# Antibody Fv variants against a 4Fe-4S ferredoxin-type protein

The target is a 4Fe-4S ferredoxin-type domain-containing protein from Eubacteriales: MQLVVVNKDKCLPDKCENGECIATYSCTWKVLEQKNHYELPSINLQKCLGCARCTFICPLGALEIIQR

Starting Fv, with the heavy chain (HC) and light chain (LC) each numbered sequentially: VH: QVQLVESGGGLVQPGRSLRLSCAASGFTFGIHVSHWVRQVPGKGLEWVSGISPGGGRIVYADFVKGRFTIARDNAKNSLFLQMNSLRAEDTALYYCAKAIFYPPTGALGMDVWGQGTTVTVSS VL: AIQMTQSPSSLSASVGDRVTITCRTSQTISSFLNWYQQKPGKAPKLLIYDASNLQSGVPSRFSGSGYGTDFTLTISSLQPEDFATYFCQQDNFTLLAFGQGTKVEIK

This is the structural model for those sequences.
Amino acid sequence: MQLVVVNKDKCLPDKCENGECIATYSCTWKVLEQKNHYELPSINLQKCLGCARCTFICPLGALEIIQR
Amino acid sequence: QVQLVESGGGLVQPGRSLRLSCAASGFTFGIHVSHWVRQVPGKGLEWVSGISPGGGRIVYADFVKGRFTIARDNAKNSLFLQMNSLRAEDTALYYCAKAIFYPPTGALGMDVWGQGTTVTVSS
Amino acid sequence: AIQMTQSPSSLSASVGDRVTITCRTSQTISSFLNWYQQKPGKAPKLLIYDASNLQSGVPSRFSGSGYGTDFTLTISSLQPEDFATYFCQQDNFTLLAFGQGTKVEIK
């Protein structure tokens, strides 16, 4: 089953406009969320459905697919 | 003016290779998802491959079966499709397309297309 | 790849008619459905993104609706320049798919 994770070495919120993670807008189940601007987003892996749409949206490539 | 221009099409024999190029101008290429889409004249659109802005995520249609490789060079505003082991059924007009980038939306519709480059695979 | 089925495959209509085209998907794609217009010899043109959002420069007679598996493109008053083939396309799953197309002919 594929899931999405945040690569903490690639996720650099200071490089995003207003520190905002725009990939959160692609996640209709609110599995990928950002509590505050300039913080790393979080993913609820138990609720992730594996569509991987968000991996195409992050301009830094910080959202990565893993197999489980 | 926002523009995508494909090149590299031609007539080749089955089993041979071609490399398609797409030159982007008039916009910041490196922040957009980009795609190759093909079309047999008089037929429907067939998605071939897509690549994320940084190149870290790549997806191919099932019919590619390891024969094609998508790549991008953001410093040169260019997208590529390396096409190996070509077959007669690969004969088509090949379009380069880019997706929307409209923060804060997550929209990914293909809003700019080139005019295509023709690939003919024939004995 | 998910199955994308458009109905009808072709239609003929008069200028001023209301035209409706449907797209059905084999799995839910939420609202991540786009519509394109393609005229002969031309590249496709984006009309509607994310089911219901009108792309800039597209006439307001075009509208889209739907969620899940059933989607509709509507042309409220068909014009002579609307002679084209229309395609739906999903981008919920990264393995993208287009519908087979609907050809609209003007009588």

All structures and binding outcomes here are computed, and none has been checked by experiment.

Variant 1. HC S52V is paired with LC D91Y. The serine lies against target F56, while the aspartate holds target R53 through a salt bridge and a backbone hydrogen bond. The pair is predicted to weaken binding greatly, and no reliable pose emerges. Losing the charge opposite R53 is a plausible cause, though valine may also crowd F56.

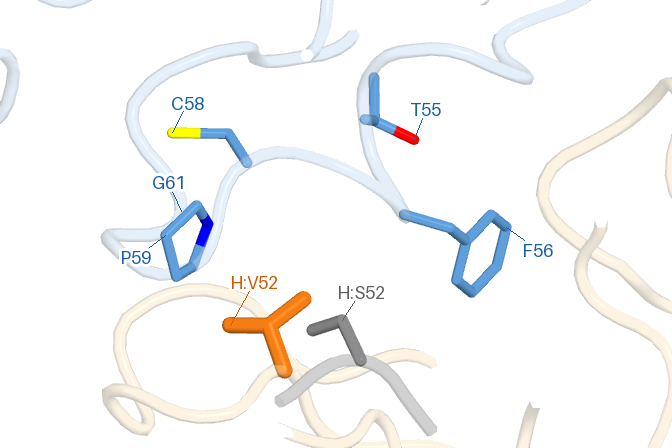
HC S52V near target T55, F56 and P59, with the old side chain in gray, the new one in orange and target residues in blue. Throughout, dashed lines are the polar contacts of just the one model drawn; a bond that most other predictions lack is treated as absent in the text.

Variant 2. HC R57Y replaces an arginine that hydrogen-bonds to target T55 and rests on T55, F56 and I65, and HC T105F replaces a threonine that grazes target Y25. The predicted effect is strongly negative. The new contacts are uncertain, but a rigid tyrosine may be unable to reproduce arginine's reach and hydrogen bonding.

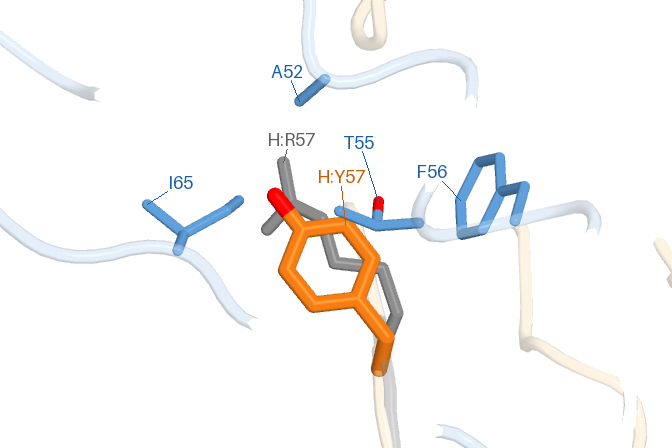
HC R57Y, overlaid on the parent's pose, with target A52, T55, F56 and I65.

Variant 3. HC S52E alters the serine beside target F56, and LC F32L removes a CDR-L1 ring that touches target S26, T28 and R53. Together they are expected to reduce affinity sharply. With no dependable pose, either a charge beside F56 or the lost aromatic surface could be responsible.

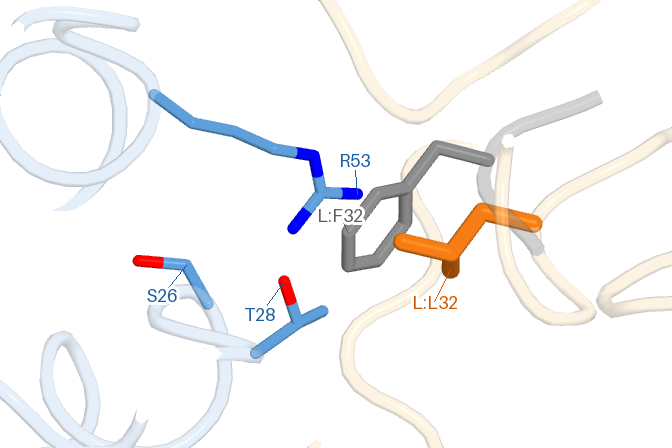
LC F32L beside target S26, T28 and R53.

Variant 4. HC G106N changes a CDR-H3 glycine that makes a backbone hydrogen bond to target R53, and LC F93Y adds a hydroxyl to the ring contacting target C51. The combination is predicted to be deleterious. The complex is not confidently modelled, but asparagine may disturb a loop shape that glycine permits.

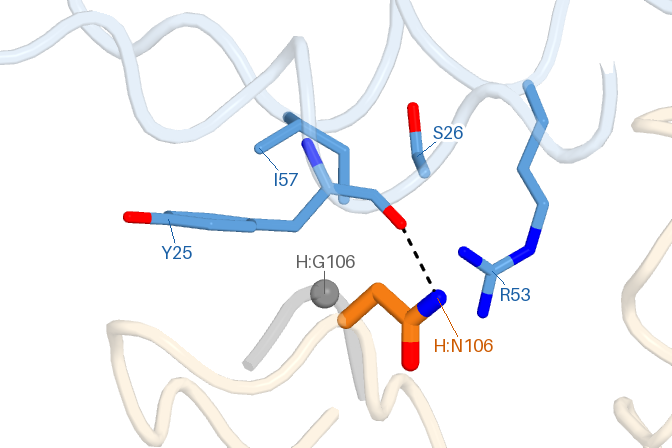
HC G106N with target Y25, S26, R53 and I57.

Variant 5. HC R57Y, at the contact with target T55, F56 and I65, now accompanies LC S30T, where serine only brushes target T28. This variant is predicted to weaken binding, and its pose is unresolved. Sharing R57Y with variant 2 casts suspicion on that substitution without isolating it.

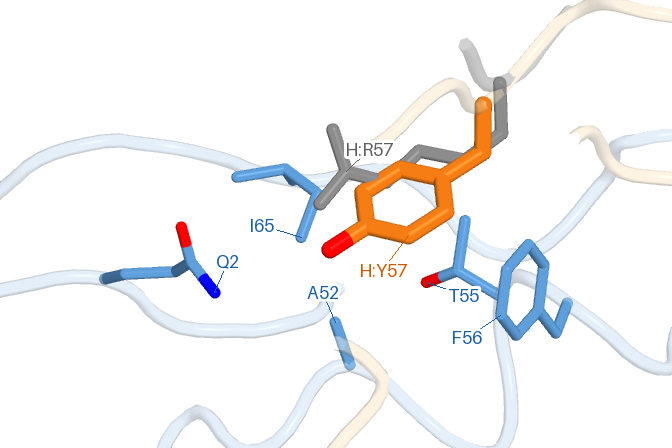
HC R57Y among target Q2, A52, T55, F56 and I65.

Variant 6. HC I51V shortens a residue at the fringe of target F56, and HC P104A removes a proline resting on target Y25. The predicted effect is negative. No trustworthy pose is available, although alanine would plausibly cover less of Y25 and leave CDR-H3 more flexible.

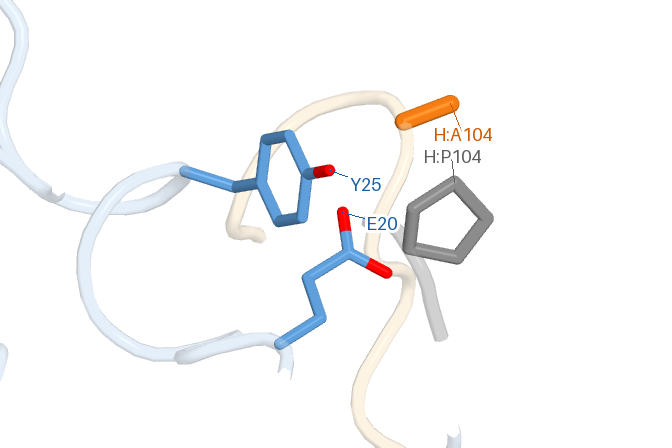
HC P104A, overlaid on the parent's pose, near target E20 and Y25.

Variant 7. HC S52Y and HC A107Y put tyrosines where serine meets target F56 and alanine skims target R53. They are predicted to be highly deleterious, and the binding geometry is uncertain. Crowding is a reasonable guess. Valine, glutamate and tyrosine at HC 52 all appear in very poor variants, though always with another substitution.

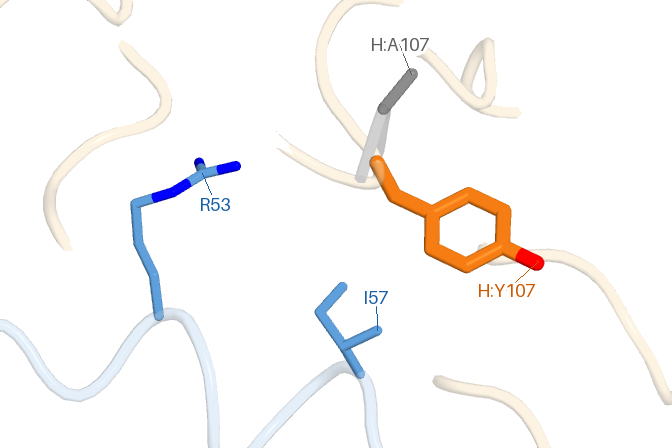
HC A107Y next to target R53 and I57.

Variant 8. HC L108N alone replaces the CDR-H3 leucine that sits against target R53 and I57. It is expected to reduce affinity greatly. Although no reliable pose results, asparagine is polar and close to leucine in size, which suggests that this site needs a hydrophobic side chain.

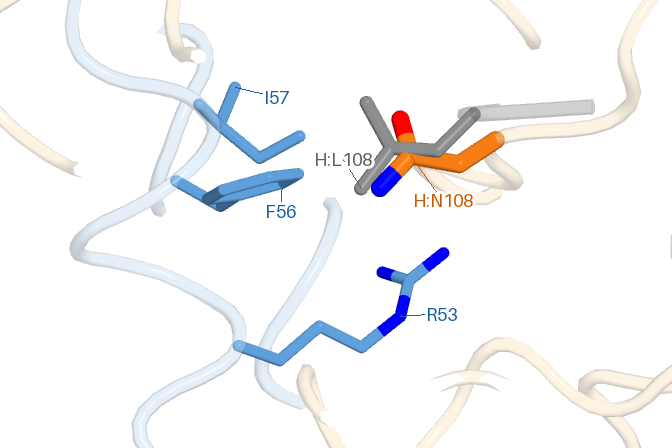
HC L108N with target R53, F56 and I57.

Variant 9. HC P104R exchanges the proline on target Y25 for a long, positively charged residue. The substitution is predicted to weaken binding, and the arginine cannot be placed with confidence. As in variant 6, the loop may miss proline's compact ring and backbone restraint. The starting Fv remains the parent sequence.

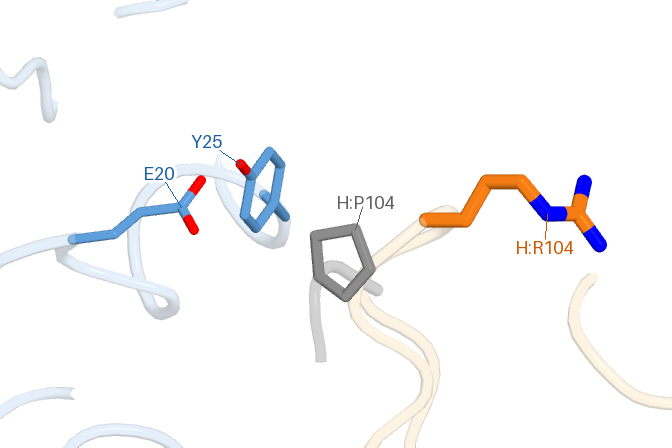
HC P104R, superimposed on the parent's pose, with target E20 and Y25.

Variant 10. LC F93P replaces the CDR-L3 phenylalanine that contacts target C51. It is expected to enhance affinity and enters the parent sequence. The proline lies on target F56, and HC F101 gains contacts with target Y25, S26 and I57. Meanwhile HC L108 leaves target R53, LC F32 leaves target S26, and LC D91 loses its backbone hydrogen bond to R53. Such scattered changes suggest that the whole Fv settles into a better fit.

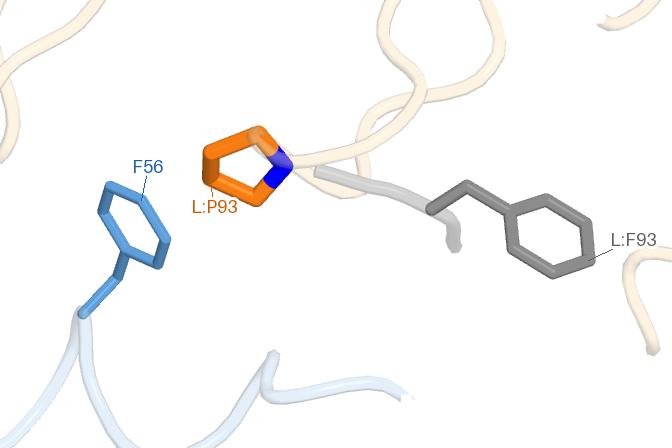
LC F93P beside target F56, with the previous binder overlaid on the new pose.

Variant 11. HC L108F enlarges a leucine that now touches only target I57. The predicted effect is positive, and the substitution is kept. Phenylalanine reaches both target R53 and I57, while HC P53 picks up contact with target P59. Read alongside L108N, this suggests a hydrophobic site with room for a ring, whose flat face can also suit arginine.

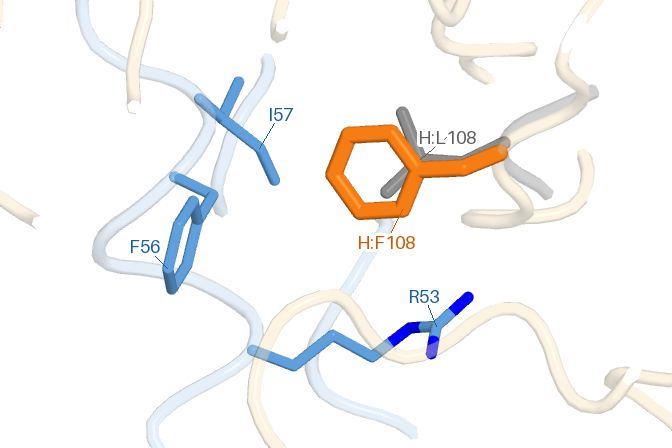
HC L108F with target R53, F56 and I57.

Variant 12. HC P53N removes the proline on target P59, and HC R57Y removes the arginine spanning target T55, F56 and I65. These CDR-H2 substitutions are predicted to weaken binding severely, leaving no dependable pose. The result again fits a need for arginine at HC 57, and losing proline may also loosen the loop.

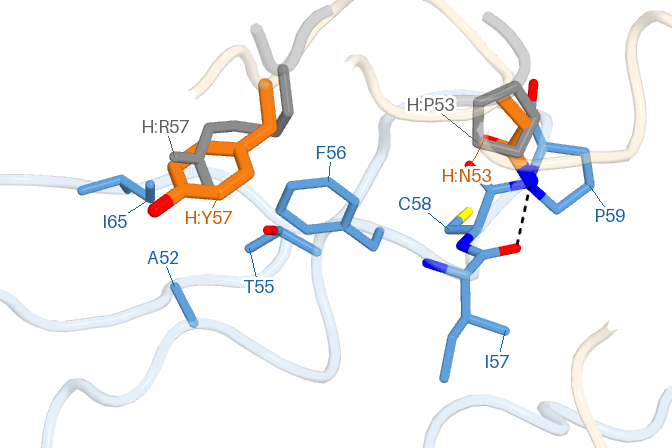
HC R57Y and HC P53N near target T55, F56, P59 and I65.

Variant 13. HC G54S changes a glycine that grazes target P59. LC T94S trims a threonine that, in the parent sequence, touches target F56 and hydrogen-bonds to the backbone of target C51. The pair is predicted to be beneficial, and both are carried forward. LC S94 keeps those interactions, and HC S54 lightly brushes target C58 through G61. HC P53 shifts from target P59 to F56, which HC F108 now also reaches. Fuller enclosure of F56 may explain the gain, but neither substitution can be credited alone.

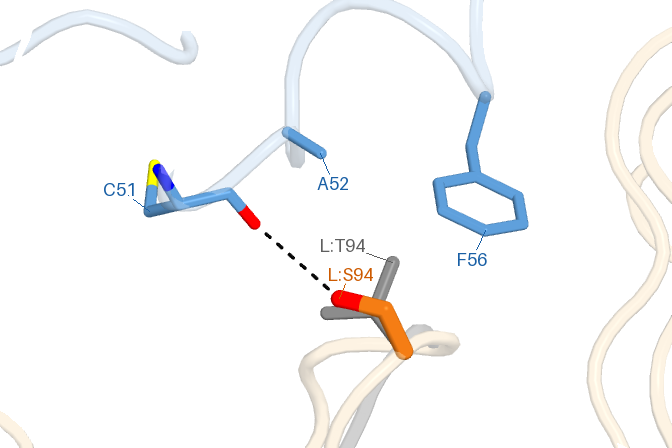
LC T94S beside target C51, A52 and F56.

Variant 14. HC S54R lengthens the serine skimming the target loop from C58 to G61. It is expected to reduce affinity, so serine stays. Arginine does settle against target P59, but HC I31 loses that residue and HC P53 loses target F56. The large side chain seems to displace contacts worth more than the one it adds.

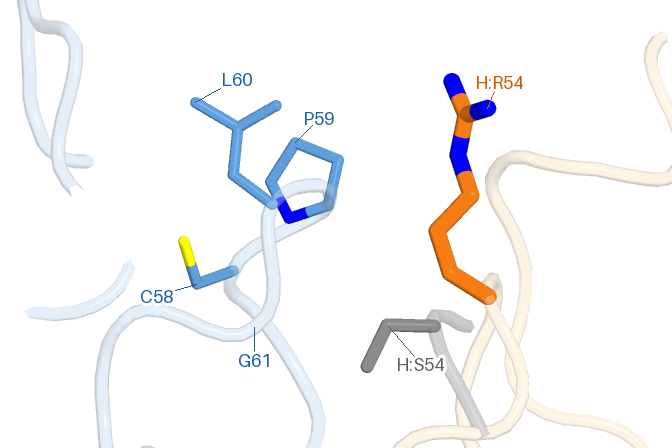
HC S54R along target C58, P59, L60 and G61.

Variant 15. LC F32Y adds a hydroxyl to the ring on target R53, and LC L96A shrinks a leucine with no consistent target contact. This combination is predicted to strengthen binding and becomes the parent sequence. Tyrosine stays on R53, alanine likewise has no regular partner, and LC S94 loses its hydrogen bond to target C51. These contacts do not explain the improvement.

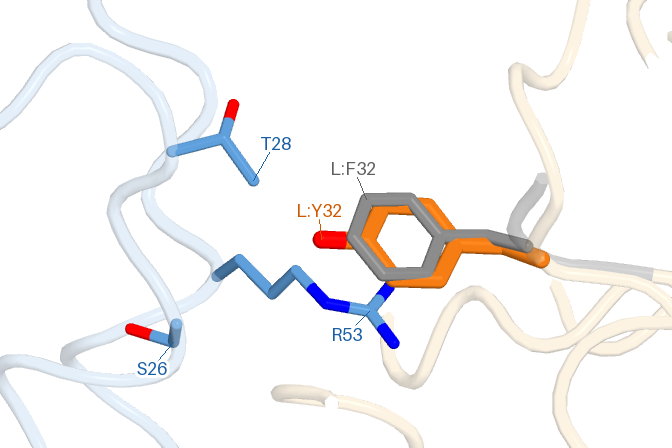
LC F32Y beside target S26, T28 and R53.

Variant 16. HC V33P replaces a CDR-H1 valine lying against target F56, and HC T105S trims the threonine at the edge of target Y25. The pair is expected to enhance affinity, and both are retained. Proline only grazes F56, and serine remains marginal to Y25. LC Y32 gains target T28, while LC S94 loses target F56. A change in loop shape may help, but the two substitutions' effects cannot be separated.

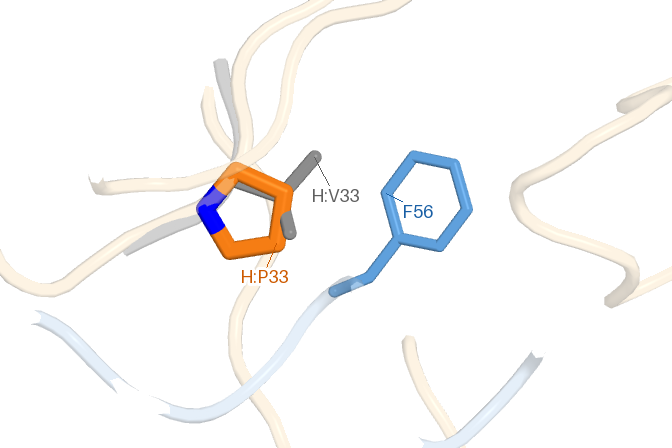
HC V33P next to target F56.

Variant 16 is the best design overall and is predicted to bind far better than the starting Fv. It carries HC V33P, G54S, T105S and L108F, together with LC F32Y, F93P, T94S and L96A.

Final sequence: VH: QVQLVESGGGLVQPGRSLRLSCAASGFTFGIHPSHWVRQVPGKGLEWVSGISPSGGRIVYADFVKGRFTIARDNAKNSLFLQMNSLRAEDTALYYCAKAIFYPPSGAFGMDVWGQGTTVTVSS VL: AIQMTQSPSSLSASVGDRVTITCRTSQTISSYLNWYQQKPGKAPKLLIYDASNLQSGVPSRFSGSGYGTDFTLTISSLQPEDFATYFCQQDNPSLAAFGQGTKVEIK

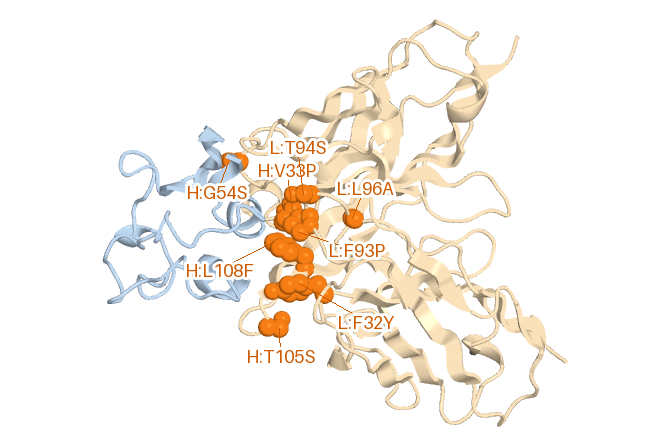
The final complex, with the target in pale blue, the binder in pale orange and side chains that differ from the start as orange spheres.

The predictions favor a binder that surrounds the helical target residues R53, F56 and I57. An aromatic residue at HC 108 and proline at LC 93 have the clearest support, since each improves the prediction as a lone substitution. In the final model both touch target R53 and F56, and HC S52, P53, R57 and V59 also close around F56. Target R53 is further held by a salt bridge to LC D91, backbone hydrogen bonds with LC D91 and HC G106, and the ring of LC Y32.

Around this core, the favored design has arginine at HC 57 to hydrogen-bond with target T55, phenylalanine at HC 101 across target I22, Y25, S26 and I57, and prolines at HC 103 and 104 on target Y25. A small residue at HC 54 appears to leave room for HC I31 on target P59.

The predictions argue directly against polar asparagine at HC 108 and against arginine at HC 54 or 104. On the weaker evidence of paired substitutions, they also discourage enlarging HC S52 or G106, placing tyrosine at HC 57, and removing the charge at LC 91 or the aromatic ring at LC 32.